Client: The target is a DUF669 domain-containing protein: MALFVVDSQNVLGKSVKEAGSYNVKILPDSECKRTKETNNDMAVFNYEVIDGKYKGGKILYDNVVWDNNDIEFSTKRFNTILTAIGVPDGTAIDSIQQLVTAAKGKTLNITVDWKHSDYNDRWNLSVKAYNKLDEEGSKPNGVERPNGNEANKNTFAQQHSNDPFAGSSTIDISDDDLPF

The starting antibody Fv is: VH: EVKLHQSGAELVNPGASVKISCKAPGYSSKFFNIEWVKQRPGHGLEWIGEINLSDGSANYNEKFKDKATFTADTSSNTAYMQLSSLTSDDSAVYYCAKILFNYWGQGTTVTVSS VL: DIELTQSPSSMYASLGERVTITCKASQDIYGNLNWFQQKPGKSPKTLITHADELKDGVPSRFSGSGSGQDYSLIISSLEFEDMGIYYCLQDFSYPYTFGGGTKLELK

Here is the predicted structure of the unmutated complex.
């Protein structure tokens, strides 16, 4: 039995209560870990919203795995993030550890939707897209944390979201592959 | 043109209060956080704090917590800053801004007479 | 509070010179440093955000660099219109704080 379950909606300060797109900064507690079952490097990005209704709110545990069995796709995924934070073309990346260290403090726009986690049996904001900072500011979309039947309806609408990883369901990590 | 619009100059007596307005041009989320900045003649800039227009919540620089009070009128997209117990040290130009997006008000000069 | 030490406090430079203004933070601010220009009688204007990101409409002779605690604003070739006061600001943590300013004057 766990002492408690991490919940970004039960924090001191302002919580992010809606899905949508958010201008965020990458927090210094972001880290590189090893996945326990597949032994891959995994970036764990933690974010803070920097403008709009939810400025100061946290979006935590964006886990981005470097999959040694699919280097081409992993490269595309991390390049999408690096481009979003403004890393120049031609920059050599020596390790995921170096990447995460250099990314701290950088800003970008992330698109998040609610995703159910079997690990903590809760709905959490999950990052679905990475883009450059949006000059028009963060855009909460009105979709709140699901409370049953409403959550299922909103999940079906997810097919219309603009996802830069279209067809990328193979890169979602399972809850069993988390570093915790 | 897209711009923050501030209320006009104030000449006030010591010990009085003054209320400065800052009208945002619309309801865009980039204007939900309005920042207030003080500039005394010949001095630099000081960040007073910020207000979130969506819910009226505020973050104050501790230096100004007993001097400045922020309020908001969400129906008119207007932020307000009240300065209380005015002294000559409060004579300054006060800006409202959305600094990250390069939106600045024109400034409001407050002069505290002796 | 995070203290920003800006240097120099004032300087004279000739047209066409390369100008460097520095800002040192009292702790790591992870690139959360912004640069502003204020001309006499005008509101400040944001030049650079996030240490090195040039705002739209700002001439390309302006650039920023730095990481950790040490940041610089560079004007590659000074023009007459660049006179004014330059400020740095950190927005890493509350309260946000400004540097003391650098007054840039023509010789």
């Amino acid at each position: 039995m766990a002492l408690f379950v991490v919940d970004s909606q039960n924090v001191l300060g302002k919580s992010v209560k809606e899905a949508g797109s958010y201008n965020v900064k990458i927090l210094p507690d972001s880290e590189c870990k090893r996945t326990k079952e597949t032994n891959n490097d995994m970036a764990v990005f933690n974010y803070e919203v920097i403008d709009g209704k939810y400025k100061g709110g946290k979006i935590l545990y964006d886990n981005v795995v470097w999959d040694n069995n699919d280097i081409e796709f992993s490269t595309k995924r991390f390049n999408t993030i690096l481009t979003a934070i403004g890393v120049p073309d031609g920059t050599a990346i020596d390790s995921i550890q170096q990447l995460v260290t250099a990314a701290k403090g950088k800003t970008l726009n992330i698109t998040v939707d609610w995703k159910h986690s079997d690990y903590n049996d809760r709905w959490n904001l999950s990052v679905k897209a990475y883009n450059k900072l949006d000059e028009e500011g963060s855009k909460p979309n009105g979709v709140e944390r699901p409370n049953g039947n409403e959550a299922n309806k909103n999940t079906f609408a997810q097919q219309h979201s603009n996802d830069p990883f279209a067809g990328s369901s193979t890169i979602d990590i399972s809850d069993d592959d988390l570093p915790f | 043109e897209v711009k923050l619009h501030q209320s006009g100059a104030e000449l006030v007596n010591p010990g009085a209060s003054v209320k400065i307005s800052c009208k945002a041009p619309g309801y865009s989320s980039k204007f939900f956080n309005i920042e207030w900045v003080k500039q005394r003649p010949g001095h630099g800039l000081e960040w007073i704090g910020e207000i979130n227009l969506s819910d009226g919540s505020a973050n104050y620089n501790e230096k100004f917590k007993d001097k400045a009070t922020f309020t908001a009128d969400t129906s008119s997209n207007t932020a307000y800053m009240q300065l209380s117990s005015l002294t000559s040290d409060d004579s300054a130009v006060y800006y409202c801004a959305k600094i990250l997006f390069n939106y600045w008000g024109q400034g409001t000069t407050v002069t505290v007479s002796s | 509070d995070i203290e920003l030490t800006q240097s120099p406090s004032s300087m004279y430079a000739s047209l066409g010179e390369r100008v460097t203004i520095t800002c040192k933070a009292s702790q790591d601010i992870y690139g959360n440093l912004n640069w502003f220009q204020q001309k006499p009688g005008k509101s400040p204007k944001t030049l650079i955000t996030h240490a090195d990101e040039l705002k739209d409409g700002v001439p390309s002779r302006f650039s920023g660099s730095g990481s950790g605690q040490d940041y610089s604003l560079i004007i590659s070739s000074l023009e007459f219109e660049d006179m004014g006061i330059y400020y740095c600001l950190q927005d890493f943590s509350y309260p946000y704080t400004f540097g003391g300013g650098t007054k840039l004057e023509l010789k």

Consultant: All structures and binding changes discussed here are computed predictions, not laboratory measurements.

Client: Numbering each chain sequentially, the first mutant is heavy-chain S54H. Ser54 only grazes target Lys53. Does binding get worse or better?

Consultant: Much worse, most likely. The model finds no reliable bound arrangement, and so faint an original contact doesn't explain why. The starting design remains the parent sequence.

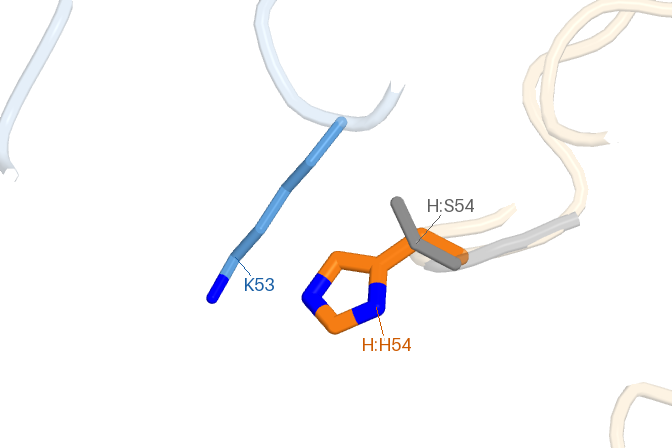
Heavy-chain S54H beside target Lys53, with the old side chain gray, the new one orange and the target blue. Only one of the repeated predictions is pictured each time, with dashes for its possible hydrogen bonds; the text counts only contacts that most of the models share.

Client: Next come heavy-chain D55N, S57A and L100I with light-chain N32V. Asp55 forms a salt bridge with target Lys14. Ser57 brushes that lysine, Leu100 target Ile50, and Asn32 target Lys25 and Gly105. Do these mutations help or hurt?

Consultant: They are predicted to hurt badly, leaving no convincing complex. Losing the salt bridge may contribute, as may putting nonpolar valine near a lysine, but the effects can't be separated.

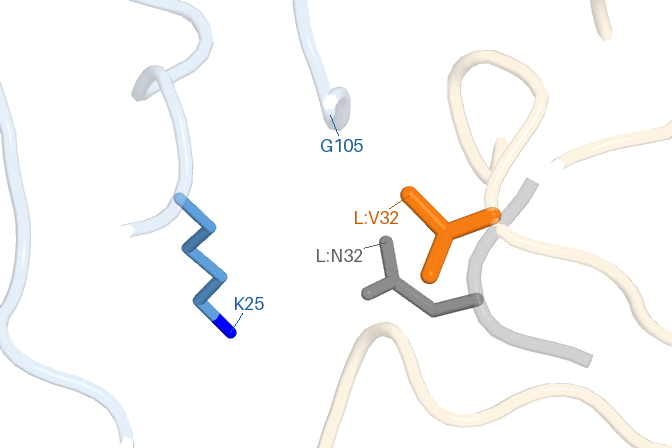
Light-chain N32V with target Lys25 and Gly105.

Client: Take heavy-chain N33V, S54Y and S57D with light-chain H50S. Asn33 hydrogen-bonds to the target's Gly52 backbone and rests against its Lys55. Ser54 and Ser57 skim target Lys53 and Lys14 respectively, and His50 leans on target Thr107. Suppose I claim this mutant binds better. Agree or disagree?

Consultant: Agree, it is predicted to bind far better, and it becomes the parent sequence. The antibody shifts on the target. Heavy-chain Val33 sits against target Asp51 and Lys55, Tyr54 covers target Gly52 and Lys53, and Asp57 has no lasting contact. Light-chain Ser50 hydrogen-bonds to the target's Gly105 backbone and, through its own backbone, to target Lys106.

Elsewhere, heavy-chain Phe31 gains a backbone-to-backbone hydrogen bond with target Gly52, and heavy-chain Ser29 switches its bond from target Ser138 to Glu136. A closer fit around Gly52, whose lack of a side chain leaves the backbone accessible, plausibly helps, though no single mutation can take the credit.

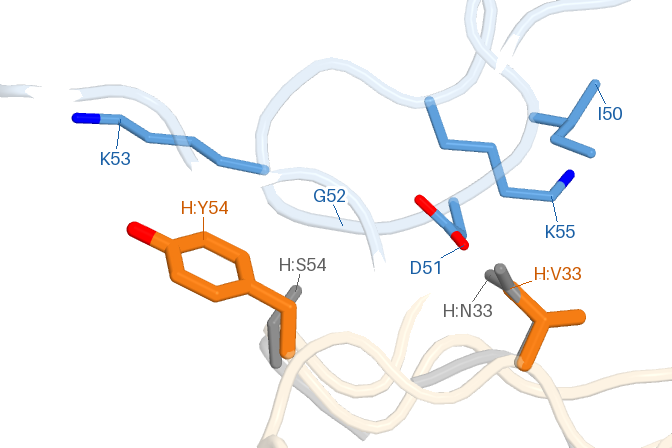
Heavy-chain N33V and S54Y, old and new binders overlaid, with target Ile50 through Lys53 and Lys55.

Client: Now heavy-chain S29G and K98R with light-chain Y30R and D52N. Ser29 and Lys98 hydrogen-bond to the target backbone at Glu136 and Glu135 respectively. Tyr30 lies against target Pro28, and Asp52 pairs with target Lys106. Does this mutant bind less or more avidly?

Consultant: Far less avidly, by prediction, with no dependable placement. Giving up both a ring against proline and a salt bridge could be responsible, and glycine may loosen the heavy-chain CDR1 loop.

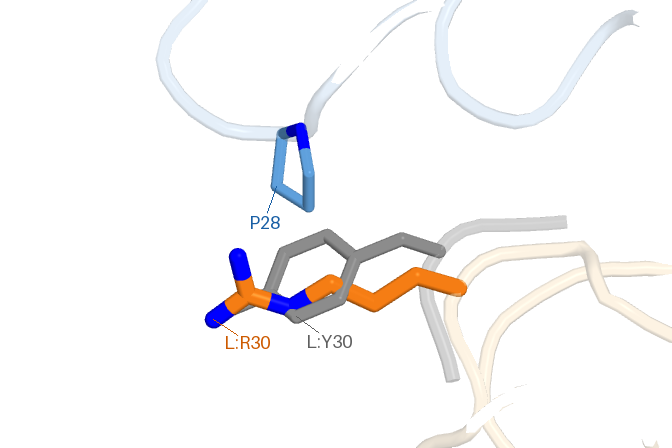
Light-chain Y30R with target Pro28.

Client: What about heavy-chain S29T, E50Q and Y54H with light-chain G31F? Ser29 holds target Glu136, Glu50 forms a salt bridge with target Lys55, Tyr54 covers target Gly52 and Lys53, and Gly31 just reaches target Lys104. Worse or better?

Consultant: Much worse, most likely; the model cannot settle on a complex. Neutralizing the partner of Lys55 is one suspect. Another is histidine at heavy-chain 54, which also fares poorly alone in the starting design.

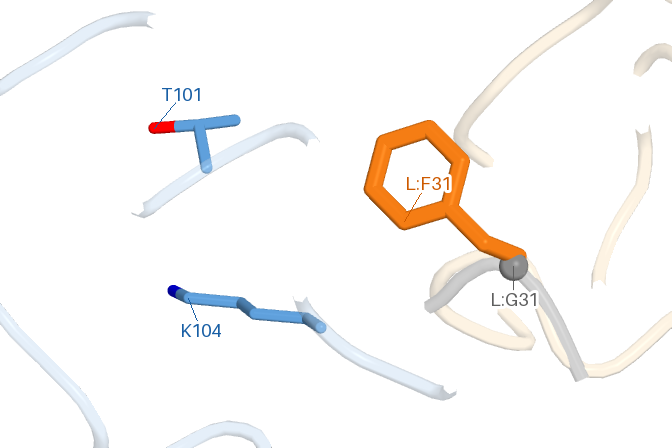
Light-chain G31F, in overlay, with target Thr101 and Lys104.

Client: Heavy-chain F101S changes a CDR3 phenylalanine that lies along target Leu133, Asp134 and Glu135. Does it help or hurt?

Consultant: It hurts greatly in the prediction, and no credible binding arrangement remains. Small, polar serine presumably cannot replace the broad surface the ring lays against that loop.

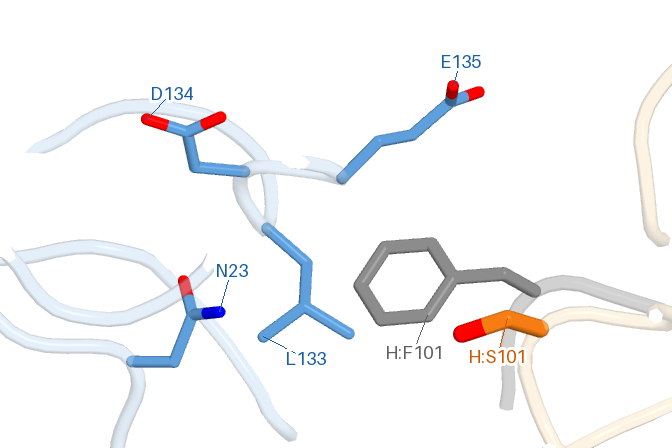
Heavy-chain F101S, in overlay, with target Asn23, Leu133, Asp134 and Glu135.

Client: Heavy-chain F31Q is in CDR1. Phe31 shares a backbone hydrogen bond with target Gly52 and presses against target Gly52, Ser138 and Pro140. Suppose I claim this mutant binds better. Agree or disagree?

Consultant: Agree, predicted binding improves, and this becomes the parent sequence. Gln31 keeps the backbone bond, contacts target Gly52, Gly137 and Ser138, and adds a hydrogen bond to the target's Lys53 backbone. Heavy-chain Tyr27 and Tyr103 now meet target Glu135, and heavy-chain Ser28 gains a hydrogen bond to target Glu136. A flexible amide probably suits this backbone-rich patch because it can both pack and donate hydrogen bonds.

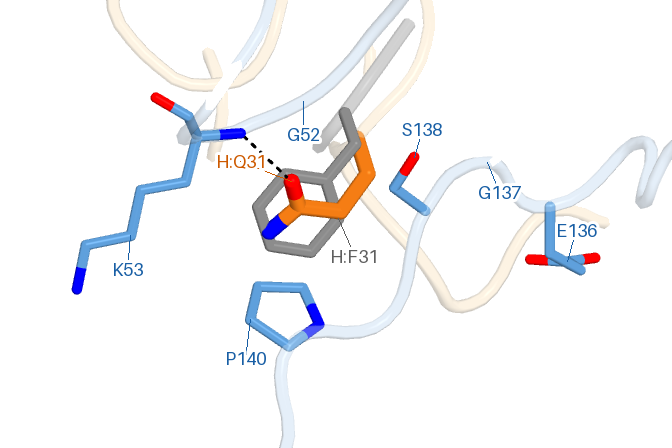
Heavy-chain F31Q with target Gly52, Lys53, Glu136 through Ser138, and Pro140.

Client: Consider light-chain G31Q, D52Y, D91N and Y94N. Gly31 grazes target Lys104, and Asp52 forms the salt bridge with target Lys106. The Asp91 backbone hydrogen-bonds to target Lys25, and Tyr94 to target Lys55. Less or more avid binding?

Consultant: Far less avid, the model predicts. Gln31 only skims target Ala102, Lys104 and Lys106, Tyr52 hardly reaches Lys106, and neither new asparagine holds a contact. Heavy-chain Tyr27 and Leu100 also lose their packing. Depriving several target lysines of polar partners is a likely cause.

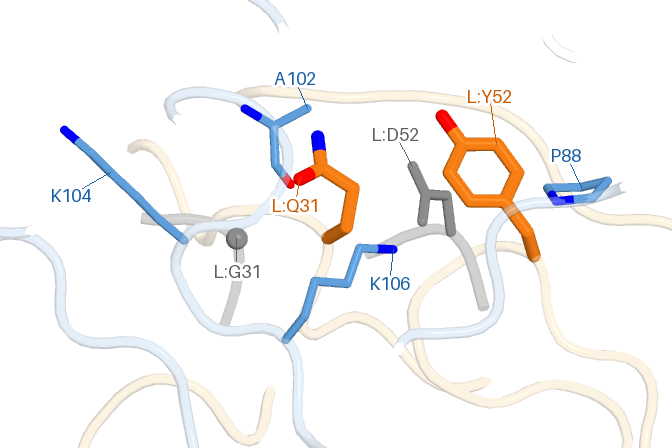
Light-chain G31Q and D52Y with target Pro88, Ala102, Lys104 and Lys106.

Client: Heavy-chain Y54E changes the CDR2 tyrosine lying over target Gly52 and Lys53. Does binding get worse or better?

Consultant: Much worse, the prediction says. Glu54 touches the same residues but forms no salt bridge with Lys53, while heavy-chain Tyr27 loses contact with target Glu135 and Glu136. My inference is that tyrosine's broad face matters more here than a charge complementary to the lysine.

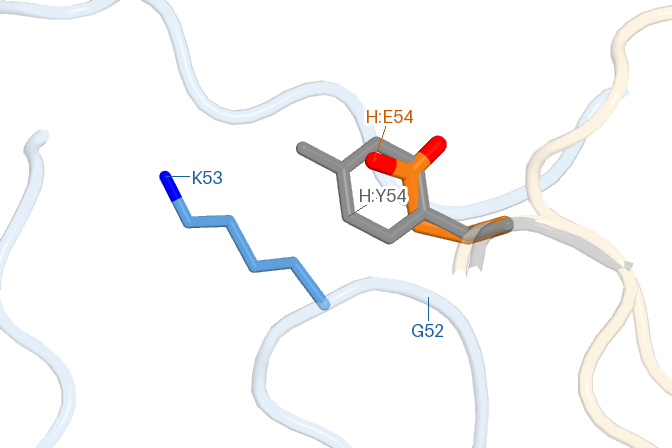
Heavy-chain Y54E, in overlay, with target Gly52 and Lys53.

Client: Heavy-chain F101W returns to the ring against target Leu133, Asp134 and Glu135. Help or hurt?

Consultant: It is predicted to hurt, though less drastically than serine does. Trp101 has no stable target contact. Heavy-chain Tyr27 also leaves target Glu135, and heavy-chain Ser28 loses a hydrogen bond to target Glu136. The site seems to need phenylalanine's size and shape, beyond mere aromaticity.

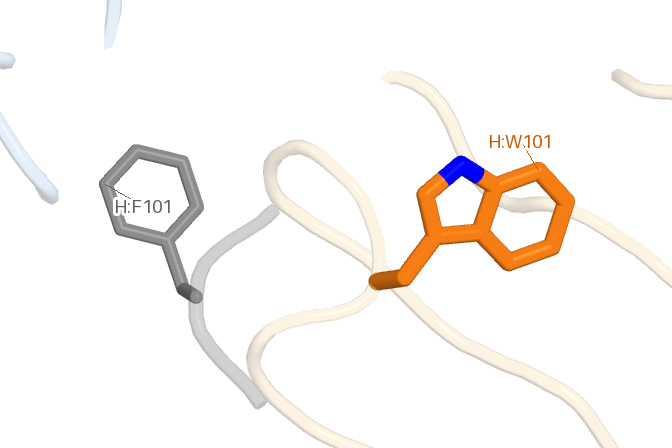
Heavy-chain F101W, with the old and new side chains overlaid.

Client: Next are heavy-chain S28T, V33Y and Y54S with light-chain S93D. Ser28 hydrogen-bonds to target Glu136, Val33 sits against target Asp51 and Lys55, Tyr54 covers target Gly52 and Lys53, and Ser93 has no regular partner. Suppose I claim this mutant binds better. Agree or disagree?

Consultant: Disagree; it is expected to bind far worse, with no trustworthy docking. Tyrosine may crowd valine's space while Ser54 gives up the ring's packing, but neither effect is isolated.

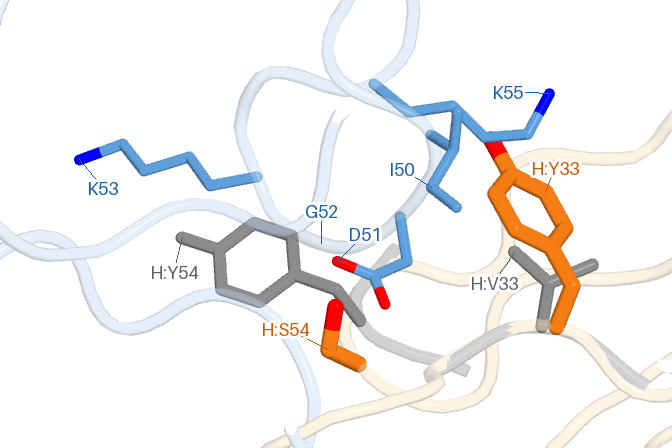
Heavy-chain V33Y and Y54S, in overlay, with target Ile50 through Lys53 and Lys55.

Client: Then heavy-chain Y54N, K98R and L100T with light-chain Y94P. Tyr54 covers target Gly52 and Lys53, Lys98 bonds to the target's Glu135 backbone, Leu100 meets target Leu133, and Tyr94 bonds to target Lys55. Does it bind less or more avidly than the parent sequence?

Consultant: Far less avidly, as modelled. Asn54 and Arg98 retain their predecessors' contacts, but Thr100 scarcely reaches Leu133, and Pro94 has no consistent partner. Heavy-chain contacts around target Glu136 also rearrange. Reduced hydrophobic packing and the lost bond to Lys55 may both matter.

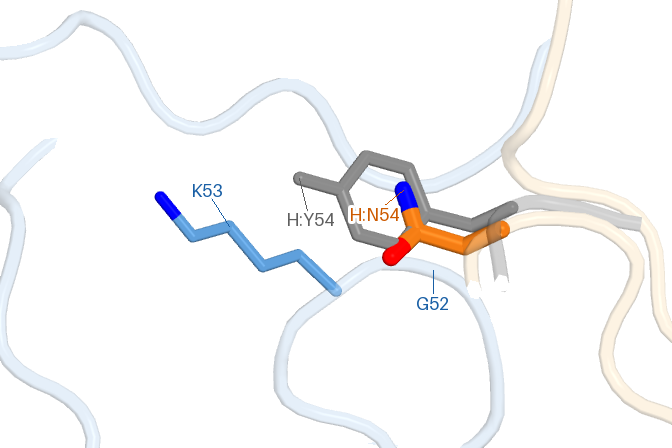
Heavy-chain Y54N with target Gly52 and Lys53.

Client: How about heavy-chain S28N, K30R, F32L and V33Y? Ser28 bonds to target Glu136, Lys30 has no persistent contact, Phe32 brushes target Asp51, Glu135 and Glu136, and Val33 rests on target Asp51 and Lys55. Worse or better?

Consultant: Much worse, most likely, as no well-defined complex is predicted. Both mutants containing V33Y behave this way, which suggests limited room there, although the accompanying mutations could be responsible.

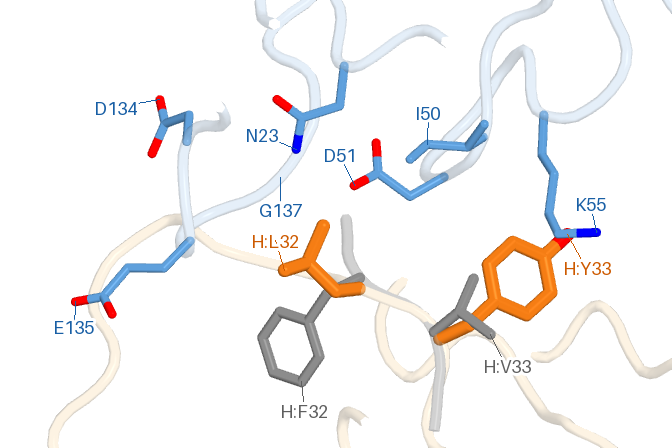
Heavy-chain V33Y and F32L, in overlay, with target residues including Asp51, Lys55 and Glu135.

Client: Take heavy-chain F101L with light-chain Y30M, D52P and E53D. Phe101 lines target Leu133 through Glu135, Tyr30 meets target Pro28, Asp52 pairs with target Lys106, and Glu53 grazes target Ile85 and Lys106. Help or hurt?

Consultant: They hurt severely in the prediction, leaving the antibody's position uncertain. Removing both rings and a salt bridge probably weakens several contact patches at once, and proline may distort light-chain CDR2.

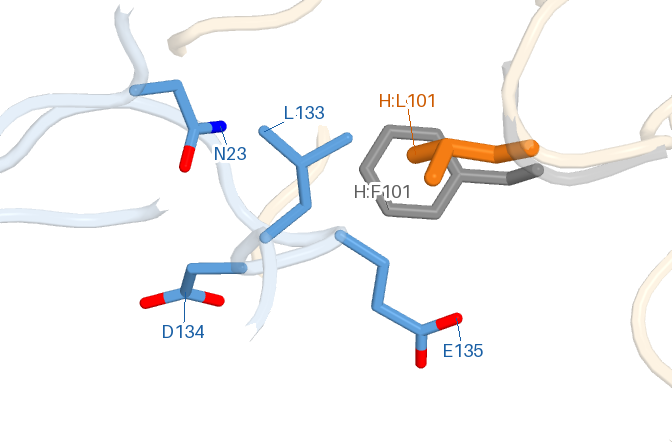
Heavy-chain F101L, in overlay, with target Asn23, Leu133, Asp134 and Glu135.

Client: Which design is best overall?

Consultant: The one carrying heavy-chain F31Q, N33V, S54Y and S57D with light-chain H50S. Its interface is confidently modelled, and it is predicted to bind far better than the start: VH: EVKLHQSGAELVNPGASVKISCKAPGYSSKQFVIEWVKQRPGHGLEWIGEINLYDGDANYNEKFKDKATFTADTSSNTAYMQLSSLTSDDSAVYYCAKILFNYWGQGTTVTVSS VL: DIELTQSPSSMYASLGERVTITCKASQDIYGNLNWFQQKPGKSPKTLITSADELKDGVPSRFSGSGSGQDYSLIISSLEFEDMGIYYCLQDFSYPYTFGGGTKLELK

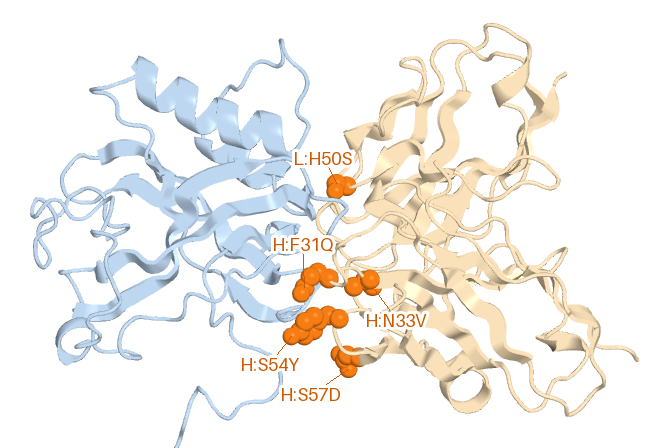
The final complex, with the target pale blue, the antibody pale orange and the mutated side chains as orange spheres.

Client: What does this target want from a binder?

Consultant: The predictions favor a close fit to two target loops. For the loop from Asp51 to Lys55, they favor a hydrogen-bonding glutamine at heavy-chain 31 and tyrosine at heavy-chain 54. For the loop from Leu133 to Ser138, they favor heavy-chain Phe101, supported by Leu100 and by Tyr27, Ser28, Ser29, Lys98 and Tyr103 around the target's glutamates.

With less certainty, since the evidence comes from combined mutations, they favor compact side chains at heavy-chain 33 and light-chain 50, and light-chain Tyr30 against target Pro28. They also favor keeping acidic or polar partners for the target's lysines: heavy-chain Glu50 and light-chain Tyr94 for Lys55, and light-chain Asp52 for Lys106.

The clearest things to avoid are serine or tryptophan at heavy-chain 101, and histidine or glutamate at heavy-chain 54, even with a target lysine right beside it.